Designing a minibinder against a tail fiber assembly protein

The target was a tail fiber assembly protein from the Enterobacter cloacae complex.

Target sequence: MKIKDIYYPYEPVEKKLIEDANFIKENTGMDVIFLRTEDGRLWHEMQFNYSTDKLKLVCDADGVIIMFSTDATLLNPVNCAVVEIDVADVPKGLDTSQEWVYREGVIERREYTKEEYIQKARDELIYKLSEIAAVITPLQDAVDLGISTEYEENKLNELKRYRVMLNRVEISEAPIIDWPESPL

Starting minibinder sequence: MSKRLKKRIREALIKYAIDNGEEAEDGQIFYNMLMNAIFYPSDEAQKEKVRAVLEAKGIDLDLN

In silico complex, binder last:
Amino acid sequence: MKIKDIYYPYEPVEKKLIEDANFIKENTGMDVIFLRTEDGRLWHEMQFNYSTDKLKLVCDADGVIIMFSTDATLLNPVNCAVVEIDVADVPKGLDTSQEWVYREGVIERREYTKEEYIQKARDELIYKLSEIAAVITPLQDAVDLGISTEYEENKLNELKRYRVMLNRVEISEAPIIDWPESPL
Amino acid sequence: MSKRLKKRIREALIKYAIDNGEEAEDGQIFYNMLMNAIFYPSDEAQKEKVRAVLEAKGIDLDLN
């Protein structure tokens, strides 16, 4: 279910807004980003139209909650929608970890598809392999040069065994994966 | 920046707009534009940038 009414950057034509943006640029070095929905609703106007006693959620196109506040003027919904929810309906522990989604009026824990779980597992596998490659290389060099210690040889063998086990991981079994124990 | 400090800045910009013959909404819009522009700088950099804007408008507000 895709979120509608997303705010996108746009270039205003109002002289006052352009002058104020230039003033801010001149005095801060920072560019003002103006936001508008596809049907023309302006963020700098809509910020006044939210209820003061509700929580405003900033959500991306997939409904993932990026930020939230009871004060809409503290939000910056670049490429995001803004929706309201009664404070009573906010689950305990809501945070900005991107593990929370807004869907059809309800805040829920994020559920991943099978393919998303596989991609997360693939990324973790790549990270783990990269991590040990940095340790294996100097140990292998010491062995190759004949200057290794017994400790270094034992560590190298441990790391090589772990690398073999990592390469045997079936990421297609995500999210239930039997990761080998890291020797690090 | 703290919520209390942000409120003080907003109120000062609203007062400035009214004192210059504009509407309170115009001051609020300017505040929103400023906060959005500096959203990502560090807290210390945010205060420096706000101070520069307030000084350029002649607004005397202690940000510390």
């Amino acid at each position: 279910m895709k979120i509608k009414d997303i705010y996108y950057p746009y270039e205003p034509v109002e002289k006052k807004l352009i002058e104020d943006a230039n003033f801010i640029k001149e005095n801060t070095g920072m560019d003002v980003i103006f936001l508008r929905t596809e049907d023309g609703r302006l963020w700098h106007e809509m910020q006044f139209n939210y209820s003061t006693d509700k929580l405003k959620l900033v959500c991306d196109a997939d409904g993932v909650i990026i930020m939230f506040s009871t004060d809409a003027t503290l939000l910056n919904p670049v490429n995001c929608a803004v929706v309201e929810i009664d404070v009573a309906d906010v689950p305990k522990g809501l945070d900005t970890s991107q593990e929370w989604v807004y869907r059809e009026g309800v805040i829920e824990r994020r559920e991943y598809t099978k393919e998303e779980y596989i991609q997360k597992a693939r990324d973790e596998l790549i990270y783990k392999l990269s991590e040990i490659a940095a340790v294996i290389t100097p140990l292998q060099d010491a062995v190759d040069l004949g200057i290794s210690t017994e400790y270094e040889e034992n560590k190298l063998n441990e790391l090589k065994r772990y690398r073999v086990m990592l390469n045997r991981v079936e990421i297609s079994e995500a999210p239930i994966i039997d990761w080998p124990e890291s020797p690090l | 920046m703290s919520k209390r400090l942000k409120k003080r800045i907003r109120e000062a910009l609203i007062k400035y707009a009214i004192d210059n013959g504009e509407e309170a909404e115009d001051g609020q819009i300017f505040y929103n534009m400023l906060m959005n522009a500096i959203f990502y700088p560090s807290d210390e950099a945010q205060k420096e940038k706000v101070r520069a804007v307030l000084e350029a408008k002649g607004i005397d507000l202690d940000l510390n």

Every structure and binding effect described here was computed, not measured.

Candidate 1. The pair N36Q and K49M, compared with the starting design, was predicted to enhance affinity for the target. On the binder's second helix, Asn36 had only grazed target Trp43, Leu75 and Asn76. Glutamine, one carbon longer, reached target Ile33 and hydrogen-bonded to its backbone. On the third helix, Met49 stayed against target Thr28 and Met30 but gave up the lysine's hydrogen bond to the Thr28 backbone. Either the extra reach or the more hydrophobic contact could have helped, and both edits went forward in the new parent.

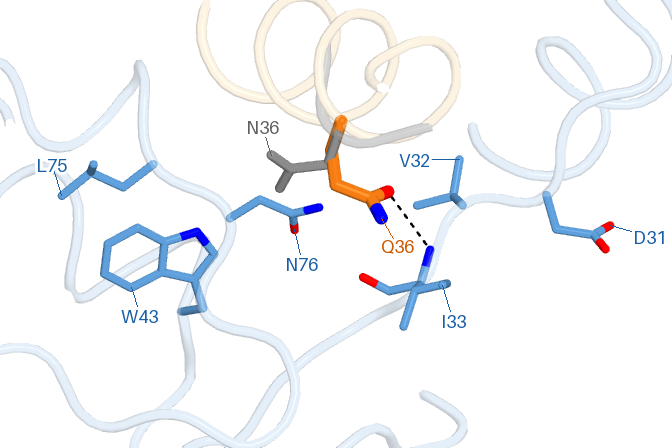
N36Q near target Ile33, Trp43, Leu75 and Asn76, with the old side chain gray, the new one orange and target residues blue. In every panel, a dashed line is a polar contact in that particular model; the discussion ignores those that don't recur across predictions.

Candidate 2. My guess from the prediction was that F30Y with K57P weakened binding severely. In the parent, binder Phe30 lay against Asp20, Phe23 and Ile24 on a target helix, and binder Lys57 also met Phe23. The candidate could not be placed reliably, so there were no new contacts to read. Proline may have disrupted the third helix, or the tyrosine hydroxyl may have fitted poorly. Neither edit was kept.

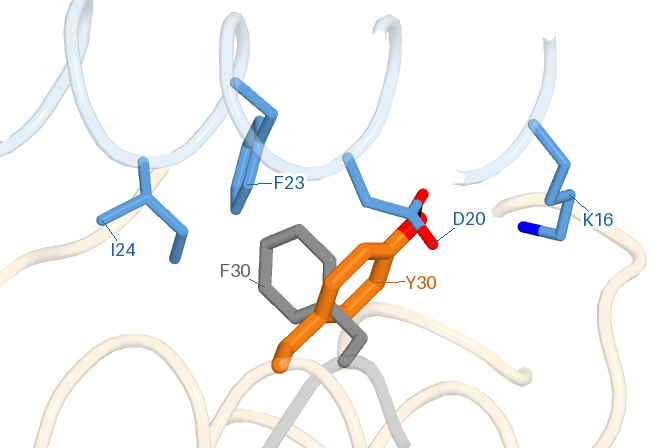
F30Y beside target Asp20, Phe23 and Ile24.

Candidate 3. L34F was evaluated for its effect on binding, and the computed call was unfavorable. Both side chains touched target Ile24, but with phenylalanine, binder Glu25 lost its contact with target Phe48 and binder Gln36 its packing against target Ile33. Perhaps the larger ring shifted the second helix without finding a new partner. The parent kept Leu34.

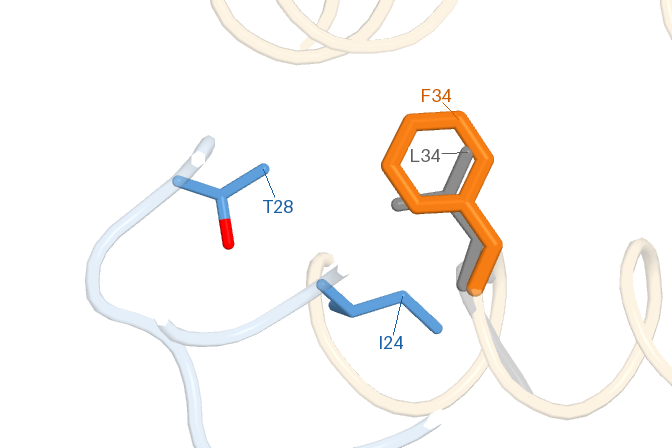
L34F beside target Ile24 and Thr28.

Candidate 4. With F30K and F39L, this binder was predicted to grip the target far worse, and the parent stood. Binder Lys30 formed a salt bridge with target Asp20 and still met Phe23, but it lost Ile24 and put a positive charge near target Lys16. Binder position 39 moved from target Met67 to Leu74. A salt bridge was plausibly a poor trade for an aromatic ring on this partly hydrophobic patch, though this candidate alone could not separate the edits.

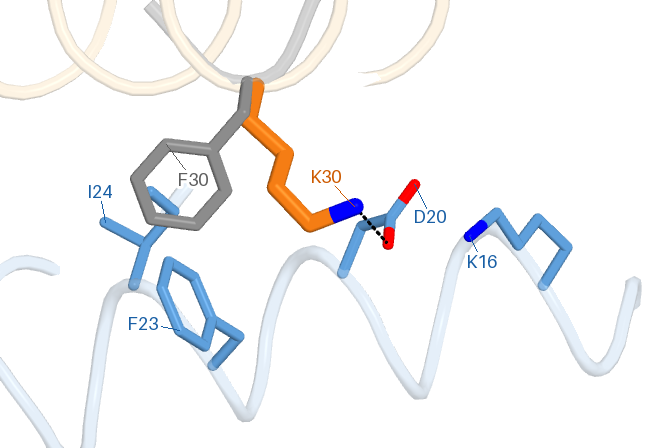
F30K among target Lys16, Asp20, Phe23 and Ile24.

Candidate 5. The E22L and N32D variant was one to drop, expected to bind the target worse. In a binder loop, Glu22 had made a salt bridge with target Lys16, which leucine hardly reached. Binder Asn32 had hydrogen-bonded to target Gln47 and touched Thr73, whereas aspartate lay against Gln47 and Phe48 without that bond. Binder Glu25 also lost target Phe48. Each edit removed a polar interaction, so either could have been responsible.

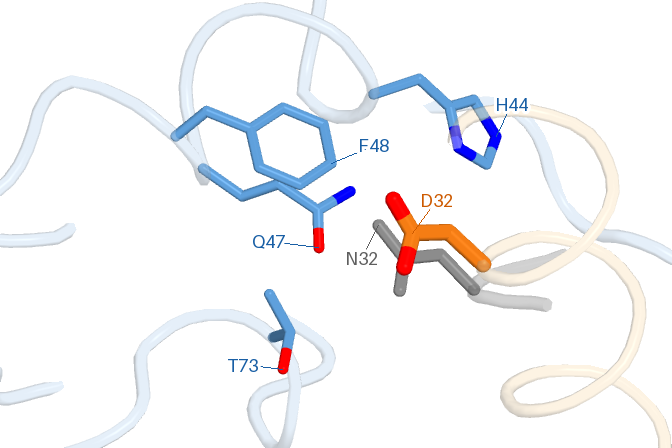
N32D among target His44, Gln47, Phe48 and Thr73.

Candidate 6. L34Q, compared with the parent, was predicted to reduce affinity sharply and was discarded. Binder Leu34 had rested on target Ile24, and with glutamine no dependable bound arrangement emerged. A polar amide is a poor partner for an isoleucine side chain. Taken with the phenylalanine result, this suggested that the position needed a hydrophobic residue of moderate size, with polarity costing more than bulk.

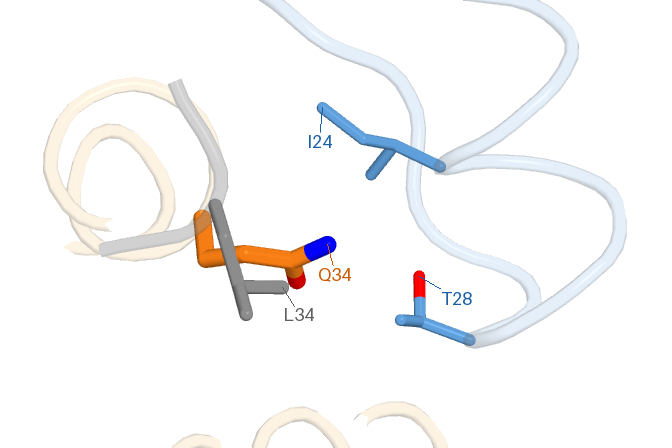
L34Q beside target Ile24 and Thr28.

Candidate 7. For Y31F with P41Q, my reading of the prediction was stronger binding. Binder Tyr31 had no consistent partner, and Phe31 only brushed target Thr73. Binder loop position 41 touched target Met30 before and after. The larger changes lay elsewhere: binder Lys6 gained a salt bridge with target Asp71 and a hydrogen bond to Thr73, and binder Met35 settled against Thr73, although binder Asn32 lost its bond to target Gln47. Removing the hydroxyl or freeing the loop may have let the binder reseat itself. Both edits entered the parent.

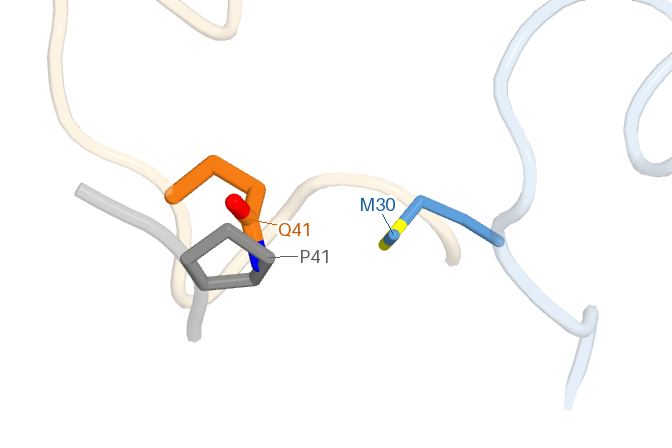
P41Q next to target Met30.

Candidate 8. E22R and F39W were evaluated together, and the call on predicted binding was neutral. Reversing the charge at binder position 22 moved its salt bridge from target Lys16 to Asp20, while binder Asp26 took over the pairing with Lys16. Binder Phe39 by now lay along target Leu74, Leu75 and Asn76. Tryptophan touched Met67, Leu74 and Asn76 and hydrogen-bonded to the Leu74 backbone. The contacts did not explain why these additions brought no gain, and the parent was retained.

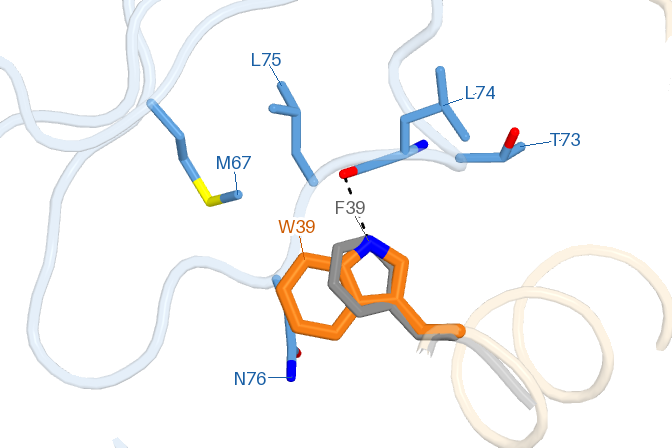
F39W near target Met67, Leu74, Leu75 and Asn76.

Candidate 9. With F30N and Q36M, the binder's modelled grip was far worse, and neither edit survived. No trustworthy complex emerged, so we can reason only from what was removed. Asparagine took away the binder's ring against target Phe23 and Ile24. Methionine could not replace the hydrogen bonds that binder Gln36 made to the target's Ile33 backbone and, in this parent, to Asn76. Replacing Phe30 had again coincided with a large loss, but again alongside another edit.

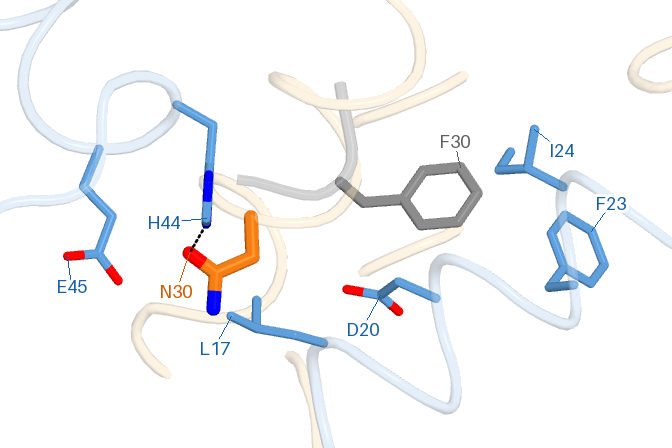
F30N among target Leu17, Asp20, Phe23 and Ile24.

Candidate 10. The I29V and A37L variant was a drop, computed to bind far worse. The shorter binder Val29 kept target Phe48 but lost Glu45, while binder Leu37 spread from target Val32 onto Met30 and Asp31. Binder Asn32 swapped its bond to the target's His44 backbone for one to Gln47, binder Gln36 gained one to the target's Leu75 backbone, and binder Lys6 lost target Asp71 and Thr73. Trimming one site and enlarging another may have tilted the helix.

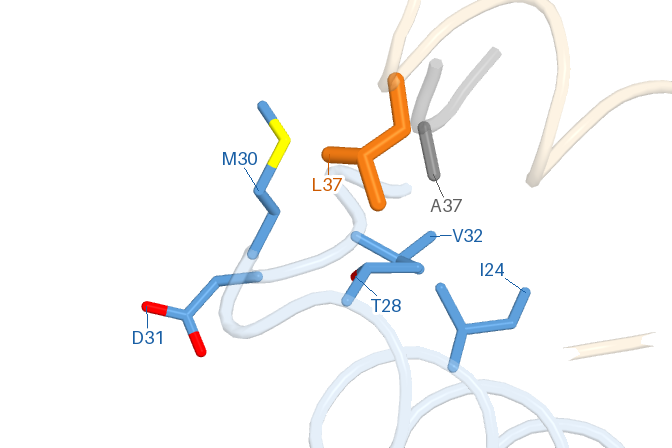
A37L near target Met30, Asp31 and Val32.

Candidate 11. M33N, set against the parent, was predicted to reduce affinity. Binder Met33 had nestled among target Asp20, Ala21, Ile24, Val32, Phe34 and His44, and asparagine reached only Val32. Binder Lys6 also lost its links to target Asp71 and Thr73, and binder Glu25 left target Phe48. A short polar side chain probably left this largely hydrophobic pocket underfilled, and methionine stayed.

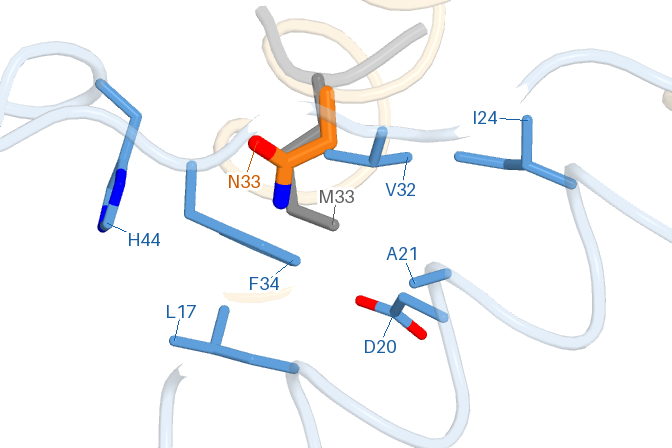
M33N among target Ala21, Ile24, Val32, Phe34 and His44.

Candidate 12. My guess, going by the computation, was that Q41R weakened binding. Arginine touched target Met30 just as glutamine had, so the local contact did not explain the result. Farther off, binder Ile29 and Gln36 gained packing against target His44 and Asn76, respectively. However, binder Lys6 let go of target Asp71 and Thr73, and binder Asn32 lost its bond to the His44 backbone. Those losses may have outweighed the gains, and the parent kept Gln41.

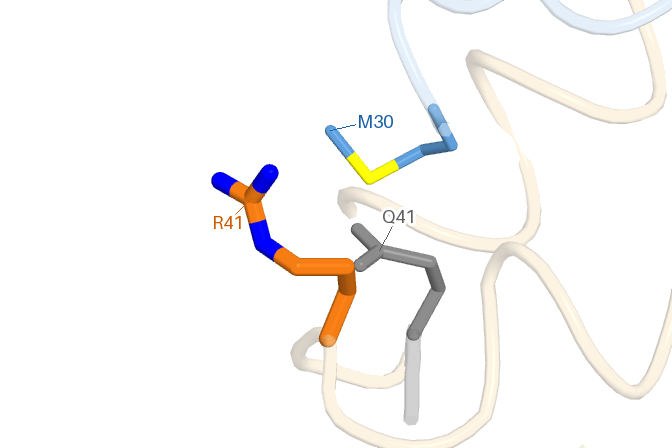
Q41R next to target Met30.

Candidate 13. A37Q and I38T were assessed as a pair, and the predicted effect on binding was neutral. Binder Gln37 added target Ile24 and Met30 to alanine's contact with Val32, while binder Thr38 lost isoleucine's faint touch on Met30. Binder Gln36 gained a hydrogen bond to target His44, but binder Phe39 slipped off target Leu75 and Asn76, and binder Gln41 off Met30. The changes seemed to cancel and were not kept, though position 37 evidently could hold more than alanine.

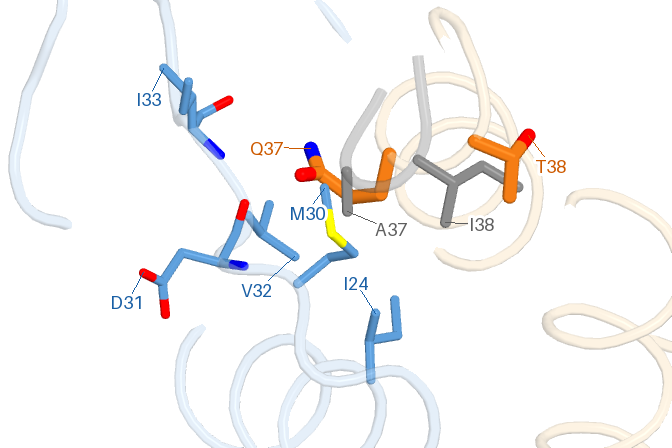
A37Q and I38T near target Ile24, Met30 and Val32.

Candidate 14. With A56L, this binder was expected to grip the target about the same. From the third helix, Leu56 kept target Phe23 and reached Asn27. Binder Val53 also met Phe23 and binder Ala37 met target Met30, while binder Phe39 lost target Leu75. Extra hydrophobic bulk here apparently added little, and the parent was unchanged.

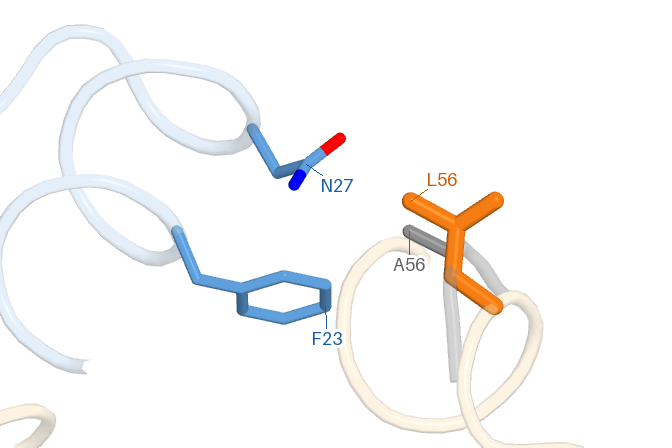
A56L beside target Phe23 and Asn27.

Candidate 15. The F39L variant was a keeper, predicted to bind the target better. Binder Phe39 had spanned target Leu74, Leu75 and Asn76. Leucine touched only Leu74, and the neighboring binder Tyr40 gained a hydrogen bond to Asn76, perhaps because the smaller side chain made room. This result also pointed to F30K as the likelier cause of the loss in candidate 4, although the parent had changed in between.

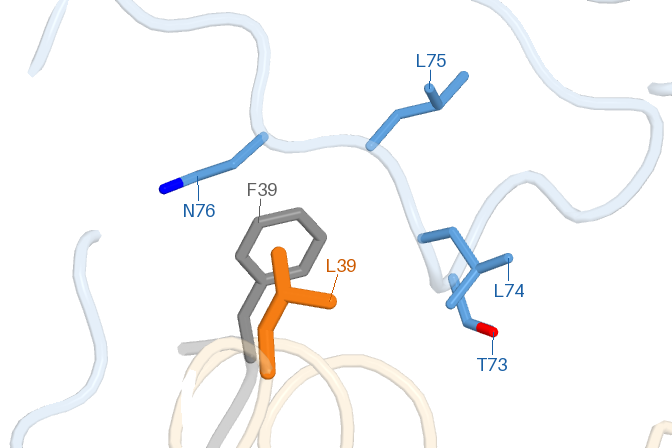
F39L near target Leu74, Leu75 and Asn76.

Candidate 15 was the best design overall. It carried Y31F, N36Q, F39L, P41Q and K49M, had a confidently modelled interface, and was predicted to bind far better than the start.

Final sequence: MSKRLKKRIREALIKYAIDNGEEAEDGQIFFNMLMQAILYQSDEAQKEMVRAVLEAKGIDLDLN

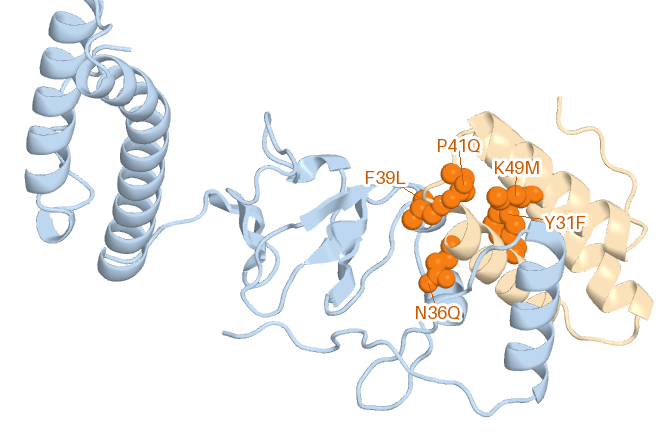
The whole final complex, with the target pale blue, the binder pale orange and side chains that differ from the start as orange spheres.

So what did this target want? The predictions favored a binder whose second helix laid hydrophobic side chains around target Phe23, Ile24, Val32 and Phe34. That meant a long, flexible Met33, a medium-sized Leu34 and probably an aromatic Phe30, which was never edited alone. At the end of that helix, leucine was preferred to phenylalanine at position 39, against target Leu74.

Around this core, the favored design made polar links from binder to target: Lys6 to Asp71 and Thr73, Glu22 to Lys16, Asn32 to the His44 backbone, Gln36 to the Ile33 backbone and Asn76, and Tyr40 to Asn76. Binder Gln36 with Met49, and Phe31 with Gln41, were supported only as pairs. The predictions argued against polar replacements at binder positions 33, 34 and probably 30, a bulky ring at 34 and arginine at 41. They also gave little reason to add bulk at 37 or 56 merely to touch more of the target.